Scientist: The target is a bacterial nuclear transport factor 2 family protein.

Target sequence: MKNDRRRVLTAGCAALLVGAFIPAAQAQSARDDEMAVIRVTNAIDVAVDRKDWVQARSFFADEVRTDFTSLIGGQPAVVTGDDLIAGWRRNLGPRKSSLHLRGNHLPTVQGDRATVYSHAYAWNRLEGNGEPLWEVWGHYTHELARTPSGWKVIGFTFVMTHERGNMWVKTTPSPVN

Starting minibinder: MTKEEQKEKAKESLREEVRQFKEFGISKEEIADDLIEFIKIFGGTGFTEEEAREIIEEVLEEL

Predicted structure:
């Protein structure tokens, strides 16, 4: 009976300290995951600008929820990763160059799911009709899932805030030759 | 949103693009093909290709 108060207080304090303290390994794992999902969002843009369509494809799941309605109208859709990349490749083929820049990343990781909010700027360049430049500003939300081969994008939402330049450059597929 | 409301929103989004393509002398068929391919990149609009082509042709007739 004499030790029960001390045991309860010691156990209570130890339990509170353990329960209130996030282990260093878990905190490091969460920061590693945040860095990994940010890297995926950046690596997609680099792969697209390099026209490395195999690498660009590798960052997307087999099915992806897309919402680009701020840019093109309509409604959100679900597409395959293969179809998404095929369309991107058609538009940004060899004769049409691009630069995508991304910043101000705000990742949120919850177990095997993550989101990344980010700001984005891009230009496209295509010679042929009028001024060869189109520019776009906006922000993205990427939704990601952890897989055995890494984090994959399962959701891909763009909100355009500004665009300028030649809409022909925006939408015209890269010439084959 | 109803199918008709989705259609009208899509037409509003396309009007300036179609106008610029016409100013460049791009054929009606090429305008439709190019815009349909662009829409398909990101999952499109919930329209079939046939519906999307009809929407684009309606904008072309308005302009």
């Amino acid at each position: 009976m004499k030790n029960d108060r001390r045991r309860v207080l010691t156990a209570g304090c130890a339990a509170l300290l353990v329960g209130a303290f996030i282990p260093a390994a878990q905190a490091q794992s969460a920061r590693d995951d945040e860095m990994a999902v940010i890297r995926v969002t950046n690596a997609i843009d680099v792969a697209v600008d390099r026209k490395d369509w195999v690498q660009a494809r590798s960052f997307f799941a087999d099915e992806v929820r897309t919402d680009f309605t701020s840019l093109i109208g309509g409604q959100p859709a679900v597409v395959t990763g293969d179809d998404l990349i095929a369309g991107w490749r058609r538009n940004l083929g060899p004769r049409k160059s691009s630069l995508h820049l991304r910043g101000n990343h705000l990742p949120t990781v919850q177990g095997d799911r993550a989101t990344v909010y980010s700001h984005a700027y891009a230009w496209n360049r295509l010679e042929g009709n009028g001024e060869p430049l189109w520019e776009v500003w906006g922000h993205y939300t990427h939704e990601l899932a952890r897989t055995p081969s890494g984090w994959k994008v399962i959701g891909f939402t763009f909100v355009m805030t500004h665009e300028r330049g030649n809409m022909w450059v925006k939408t015209t597929p890269s010439p084959v030759n | 949103m109803t199918k008709e409301e989705q259609k009208e929103k899509a037409k509003e989004s396309l009007r300036e693009e179609v106008r610029q393509f016409k100013e460049f002398g791009i054929s009606k068929e090429e305008i439709a093909d190019d815009l349909i391919e662009f829409i398909k990149i990101f999952g499109g609009t919930g329209f079939t290709e046939e519906e999307a082509r009809e929407i684009i042709e309606e904008v072309l007739e308005e302009l």

Colleague: All structures and binding changes here are computed predictions, unconfirmed by measurement.

Scientist: Is the D34N mutant a stronger binder than the starting design?

Colleague: Yes, predicted stronger, so it is kept. In the binder's second helix, aspartate rests against target P173, whereas asparagine only grazes T171, T172 and P173. These contacts don't explain the gain.

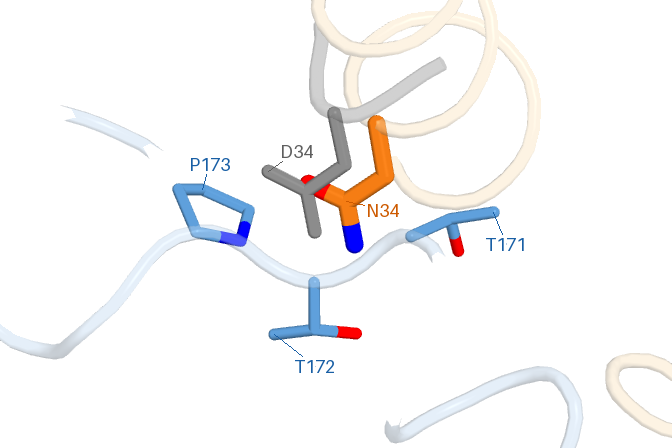
D34N, with the old side chain gray, the new one orange, and target T171, T172 and P173 blue. Here and below, any dashes link polar atoms that lie close in one sampled model; the text follows the consensus of the predictions, so the two can differ.

Scientist: Does G43P hurt or help binding?

Colleague: It is predicted to hurt, and is dropped. The binder's loop glycine lightly brushes target T66, A77 and their neighbours; with proline, no reliable binding arrangement emerges. The loop may need glycine's flexibility.

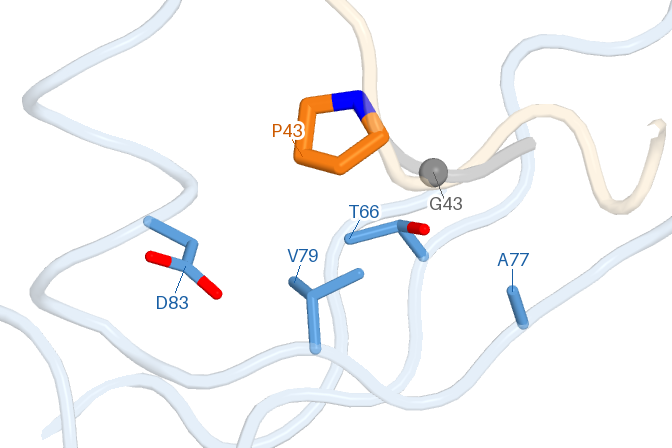
G43P beside target T66, A77, V79 and D83.

Scientist: Is binding lower or higher after F38R+F42W+F47I?

Colleague: Far lower, by prediction, so the phenylalanines stay. Binder F38 lies against target L71, I72, K170 and T171, F42 against target F68 and L84, and F47 against target G74. The mutant cannot be placed confidently. Disrupted nonpolar packing is plausible, but no single mutation can be blamed.

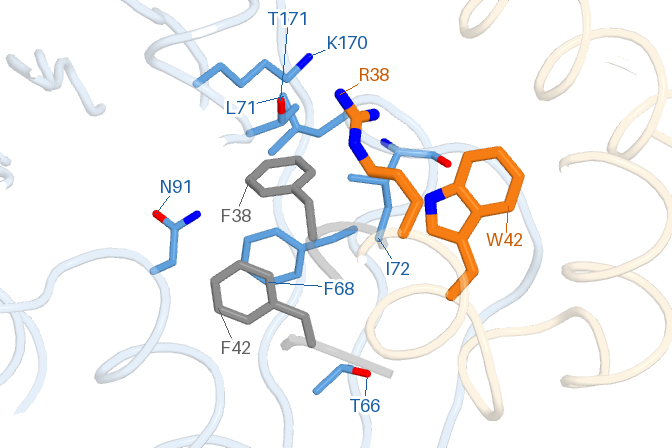
F42W and F38R laid onto the earlier design's pose, near target F68, L71, I72 and K170.

Scientist: Gain, loss or no change from Q20E+F38Y+T45G?

Colleague: A large predicted loss, so none is kept. Beforehand, binder Q20 hydrogen-bonds to the backbone of target G165 and M167, F38 meets target L71 and I72, and T45 pairs backbones with target Q75. The mutant's placement is uncertain, leaving the cause open.

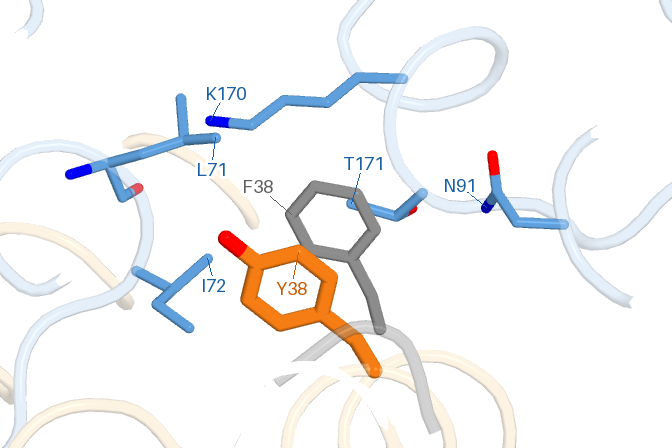
F38Y laid onto the earlier design's pose, near target L71, I72, N91 and T171.

Scientist: Does L35T+E37R bind more strongly than the best design so far?

Colleague: No, it is predicted weaker and is discarded. In the binder's second helix, threonine loses most of leucine's contact with target T171. Arginine replaces E37's salt bridge to target R90 with a meeting of positive charges. Either could be costly.

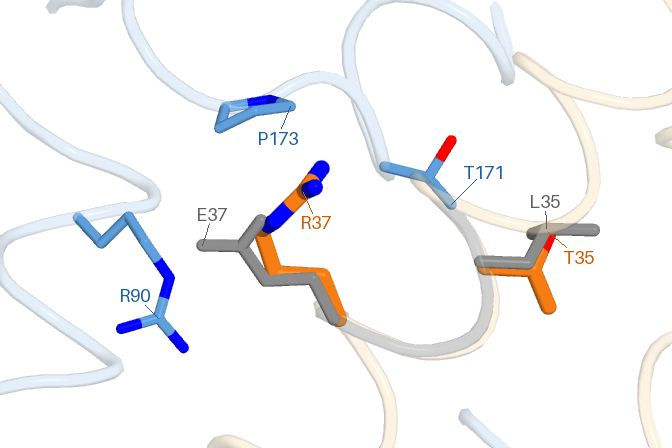
E37R and L35T with target R90, T171 and P173.

Scientist: Does Q20E alone hurt or help?

Colleague: It hurts predicted binding badly, so Q20 stays. This first-helix glutamine rests on target M167 and bonds to the nearby backbone, while the mutant has no dependable pose. Glutamate's side chain cannot donate hydrogen bonds, which may be the problem.

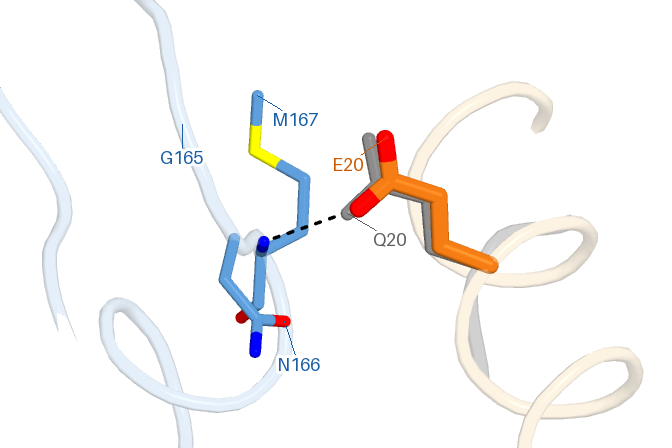
Q20E beside target G165, N166 and M167.

Scientist: Is binding lower or higher after F21H+T45G?

Colleague: Higher, as computed, and both join D34N. Histidine in the first helix retains phenylalanine's contact with target W168 and adds a hydrogen bond to target T171. Binder N34 also gains one to target T172. The loop, however, loses backbone bonds to target Q75 and T66. A ring that also hydrogen-bonds may suit this spot, but neither mutation is tested alone.

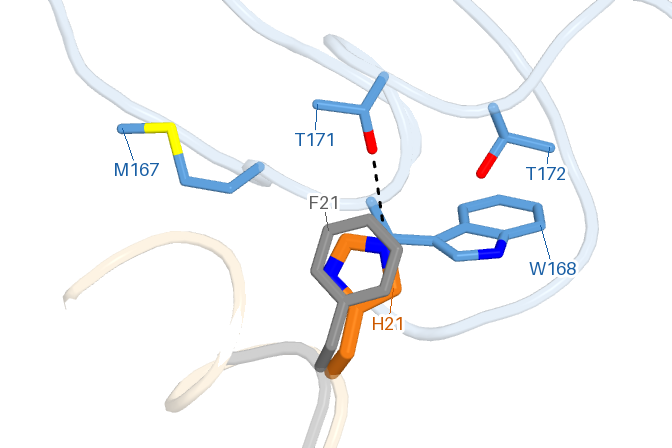
F21H among target M167, W168, T171 and T172.

Scientist: Gain, loss or no change from S13K?

Colleague: A predicted loss, so it is set aside. This first-helix serine scarcely reaches target I72 and G73; lysine leans on I72 and bonds to the backbone of target S70. However, binder L14 loses target I72, and binder F24 loses target N129 and G130, perhaps outweighing the new contacts.

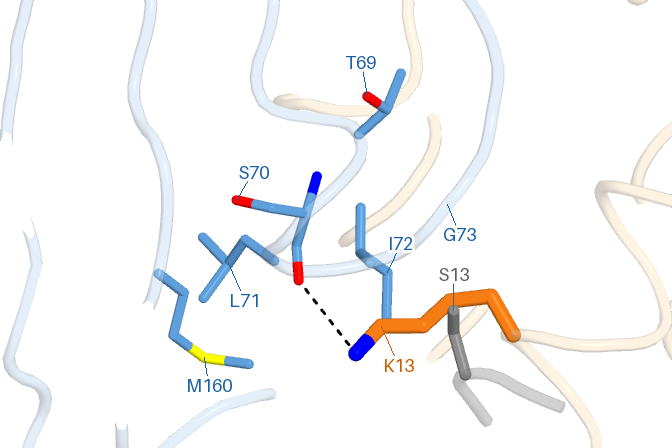
S13K near target S70, I72 and G73.

Scientist: Is Q20D a stronger binder than the best design so far?

Colleague: No, it is predicted far weaker, and glutamine stays. Aspartate gives up the packing and backbone bond with target M167 and brings negative charge near target E163. Both acidic replacements fare badly, suggesting that this position needs a neutral hydrogen-bond donor.

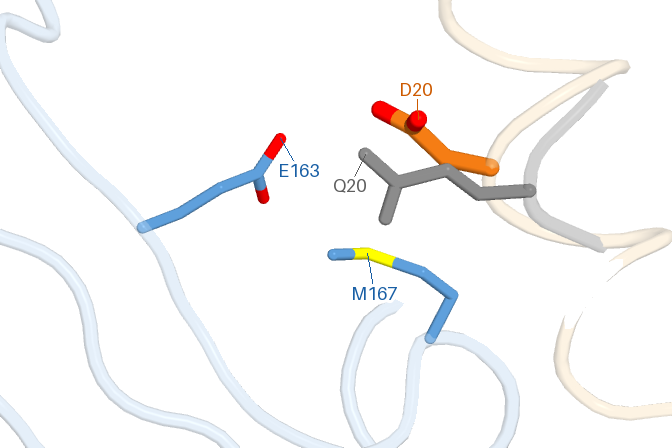
Q20D with target E163 and M167, the old binder laid onto the new pose.

Scientist: Does S13R+I41S hurt or help?

Colleague: It helps in the prediction, and both carry forward. Arginine bonds to target S70's backbone and lies along S70 and I72. In the second helix, serine preserves isoleucine's contact with target G87 and adds a hydrogen bond to its backbone. Lysine at binder position 13 makes similar contacts yet fares worse, so reaching S70 cannot be the whole explanation.

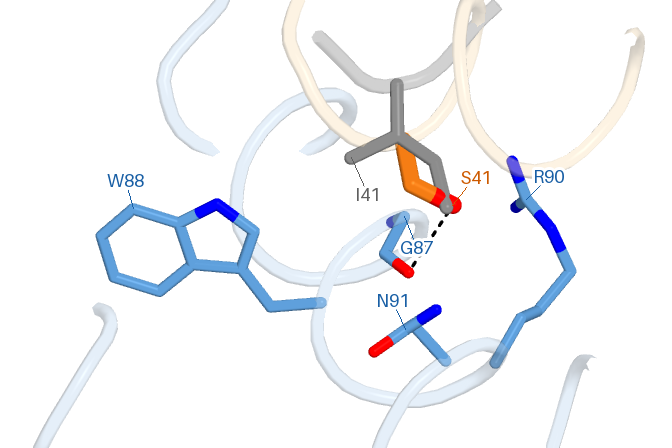
I41S beside target G87, W88, R90 and N91.

Scientist: Is binding lower or higher after Q6H+E16R+F38Y?

Colleague: Predicted higher, and all three are kept. Binder H6 retains glutamine's contact with target Q75 and adds hydrogen bonds to it and to G74's backbone. Binder R16 reaches target M167, where glutamate had no stable contact. Binder Y38 keeps phenylalanine's packing and extends to target N91. Their shares are unknown, but tyrosine is evidently tolerated here, and Q20E could account for its earlier poor showing.

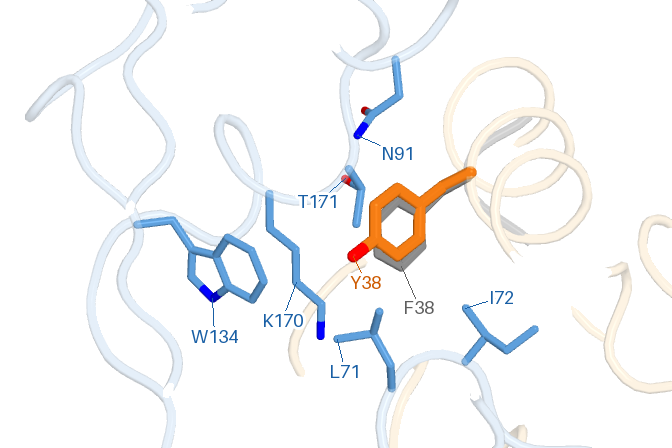
F38Y among target L71, I72, N91, K170 and T171.

Scientist: Gain, loss or no change from G46A?

Colleague: A large computed loss, so glycine remains. Alanine presses on target Q75, which this loop glycine only skims, but binder E17, E37 and Y38 lose packing against target T171, R90 and L71, respectively. The added methyl may reshape the loop and shift both helices.

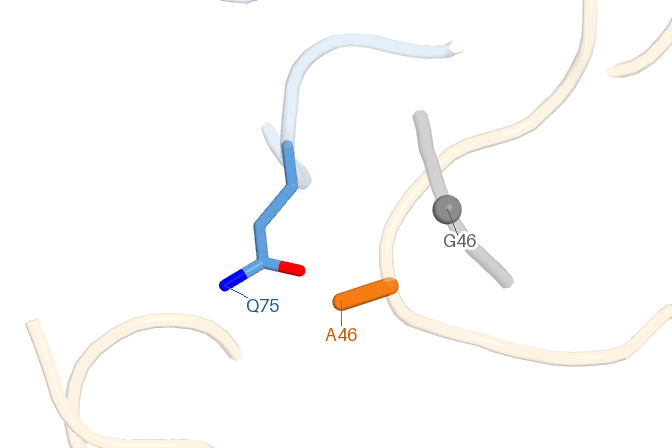
G46A next to target Q75.

Scientist: Does S41H bind more strongly than the best design so far?

Colleague: No, it is modelled as far weaker and is dropped. Histidine contacts target G87 and W88 and bonds to W88's backbone, but serine's bond to G87 disappears. Binder E37 also loses packing against target R90 and P173. The ring may be too bulky here.

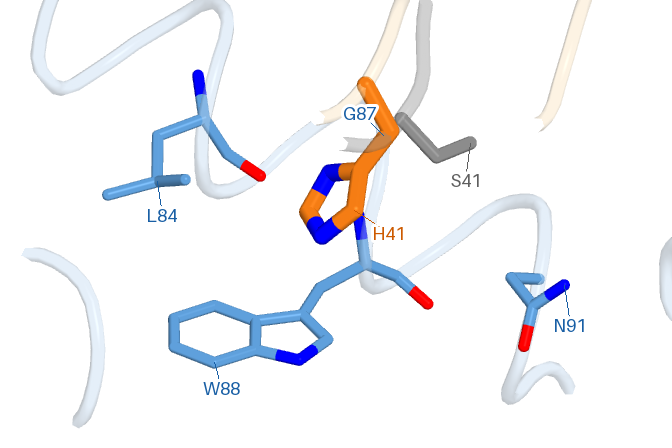
S41H with target L84, G87, W88 and N91.

Scientist: Does S41N hurt or help?

Colleague: It hurts predicted binding, though less than histidine, and serine stays. Asparagine trades the bonds to target G87 and W88 for one to target R90, while binder E37 again loses packing against R90. A small side chain may leave more room for that neighbouring contact.

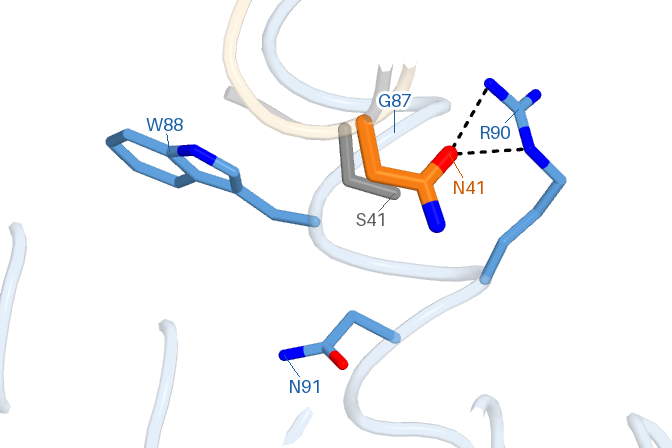
S41N with target G87, W88, R90 and N91.

Scientist: Is binding lower or higher after Y38W?

Colleague: Neither; it is predicted essentially the same, so tyrosine is retained. Both rings cover target L71, I72, K170 and T171. Tryptophan adds a bond to K170's backbone but loses target N91, and binder S41 loses its bond to target G87. These changes may cancel.

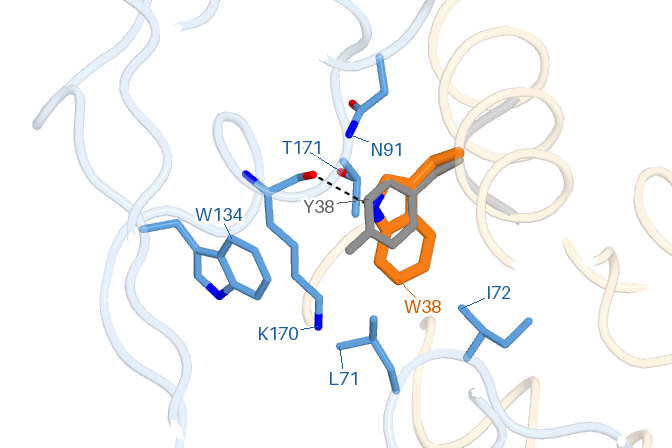
Y38W among target L71, I72, N91, K170 and T171.

Scientist: Gain, loss or no change from E17A?

Colleague: A predicted gain, and it is adopted. Alanine in the first helix still touches target T171, but gives up glutamate's contact with target M167 and salt bridge to target K170. Binder Y38 and I39 lose some packing too. The contacts don't account for the improvement, though burying less charge might help.

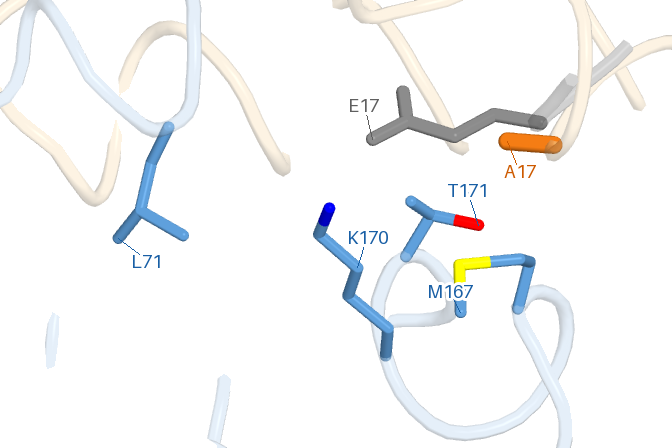
E17A near target L71, M167, K170 and T171.

Scientist: Is R13N+E37Q a stronger binder than the best design so far?

Colleague: No, it is predicted far weaker, and neither is kept. The shorter asparagine loses arginine's bond to target S70 and most of its contact with target L71 and I72. Glutamine reduces the salt bridge with target R90 to a hydrogen bond. Either or both could be responsible.

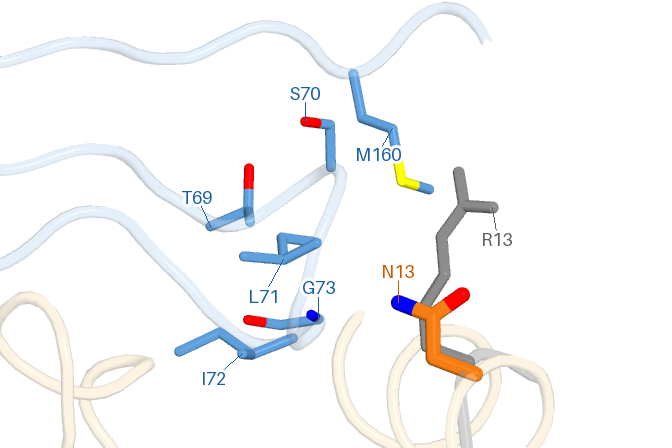
R13N beside target T69, S70, L71, I72 and G73.

Scientist: Which design is best overall?

Colleague: The one carrying Q6H+S13R+E16R+E17A+F21H+D34N+F38Y+I41S+T45G. It is predicted to bind far better than the start, with a confidently modelled interface.

Final sequence: MTKEEHKEKAKERLRRAVRQHKEFGISKEEIADNLIEYIKSFGGGGFTEEEAREIIEEVLEEL

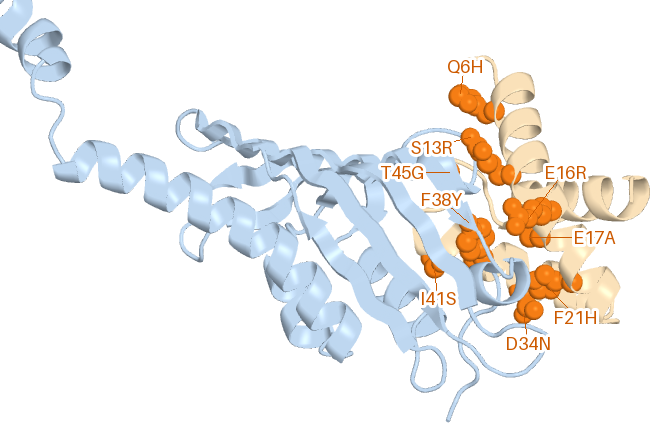
The final complex, with the target pale blue, the binder pale orange and side chains that differ from the start as orange spheres.

Scientist: What does this target want from a binder?

Colleague: On the first helix, the predictions favor glutamine at 20, bonding to target M167's backbone, and a small alanine at 17. Binder H21, F24 and the loop residue I26 gather around target W168. Histidine at 6 bonds to target G74 and Q75, and long arginines at 13 and 16 reach target S70 and M167, although these, like H21, are supported only in combinations.

On the second helix, they favor neutral asparagine at 34, glutamate at 37 facing target R90, an aromatic ring at 38 against target I72 and T171, and a small polar serine at 41 beside target G87. In the following loop, binder F42 covers the target's nonpolar F68, L71 and I72.

They disfavor acidic residues at binder position 20, lysine at 13, histidine or asparagine at 41, and replacing the loop glycines with proline at 43 or alanine at 46.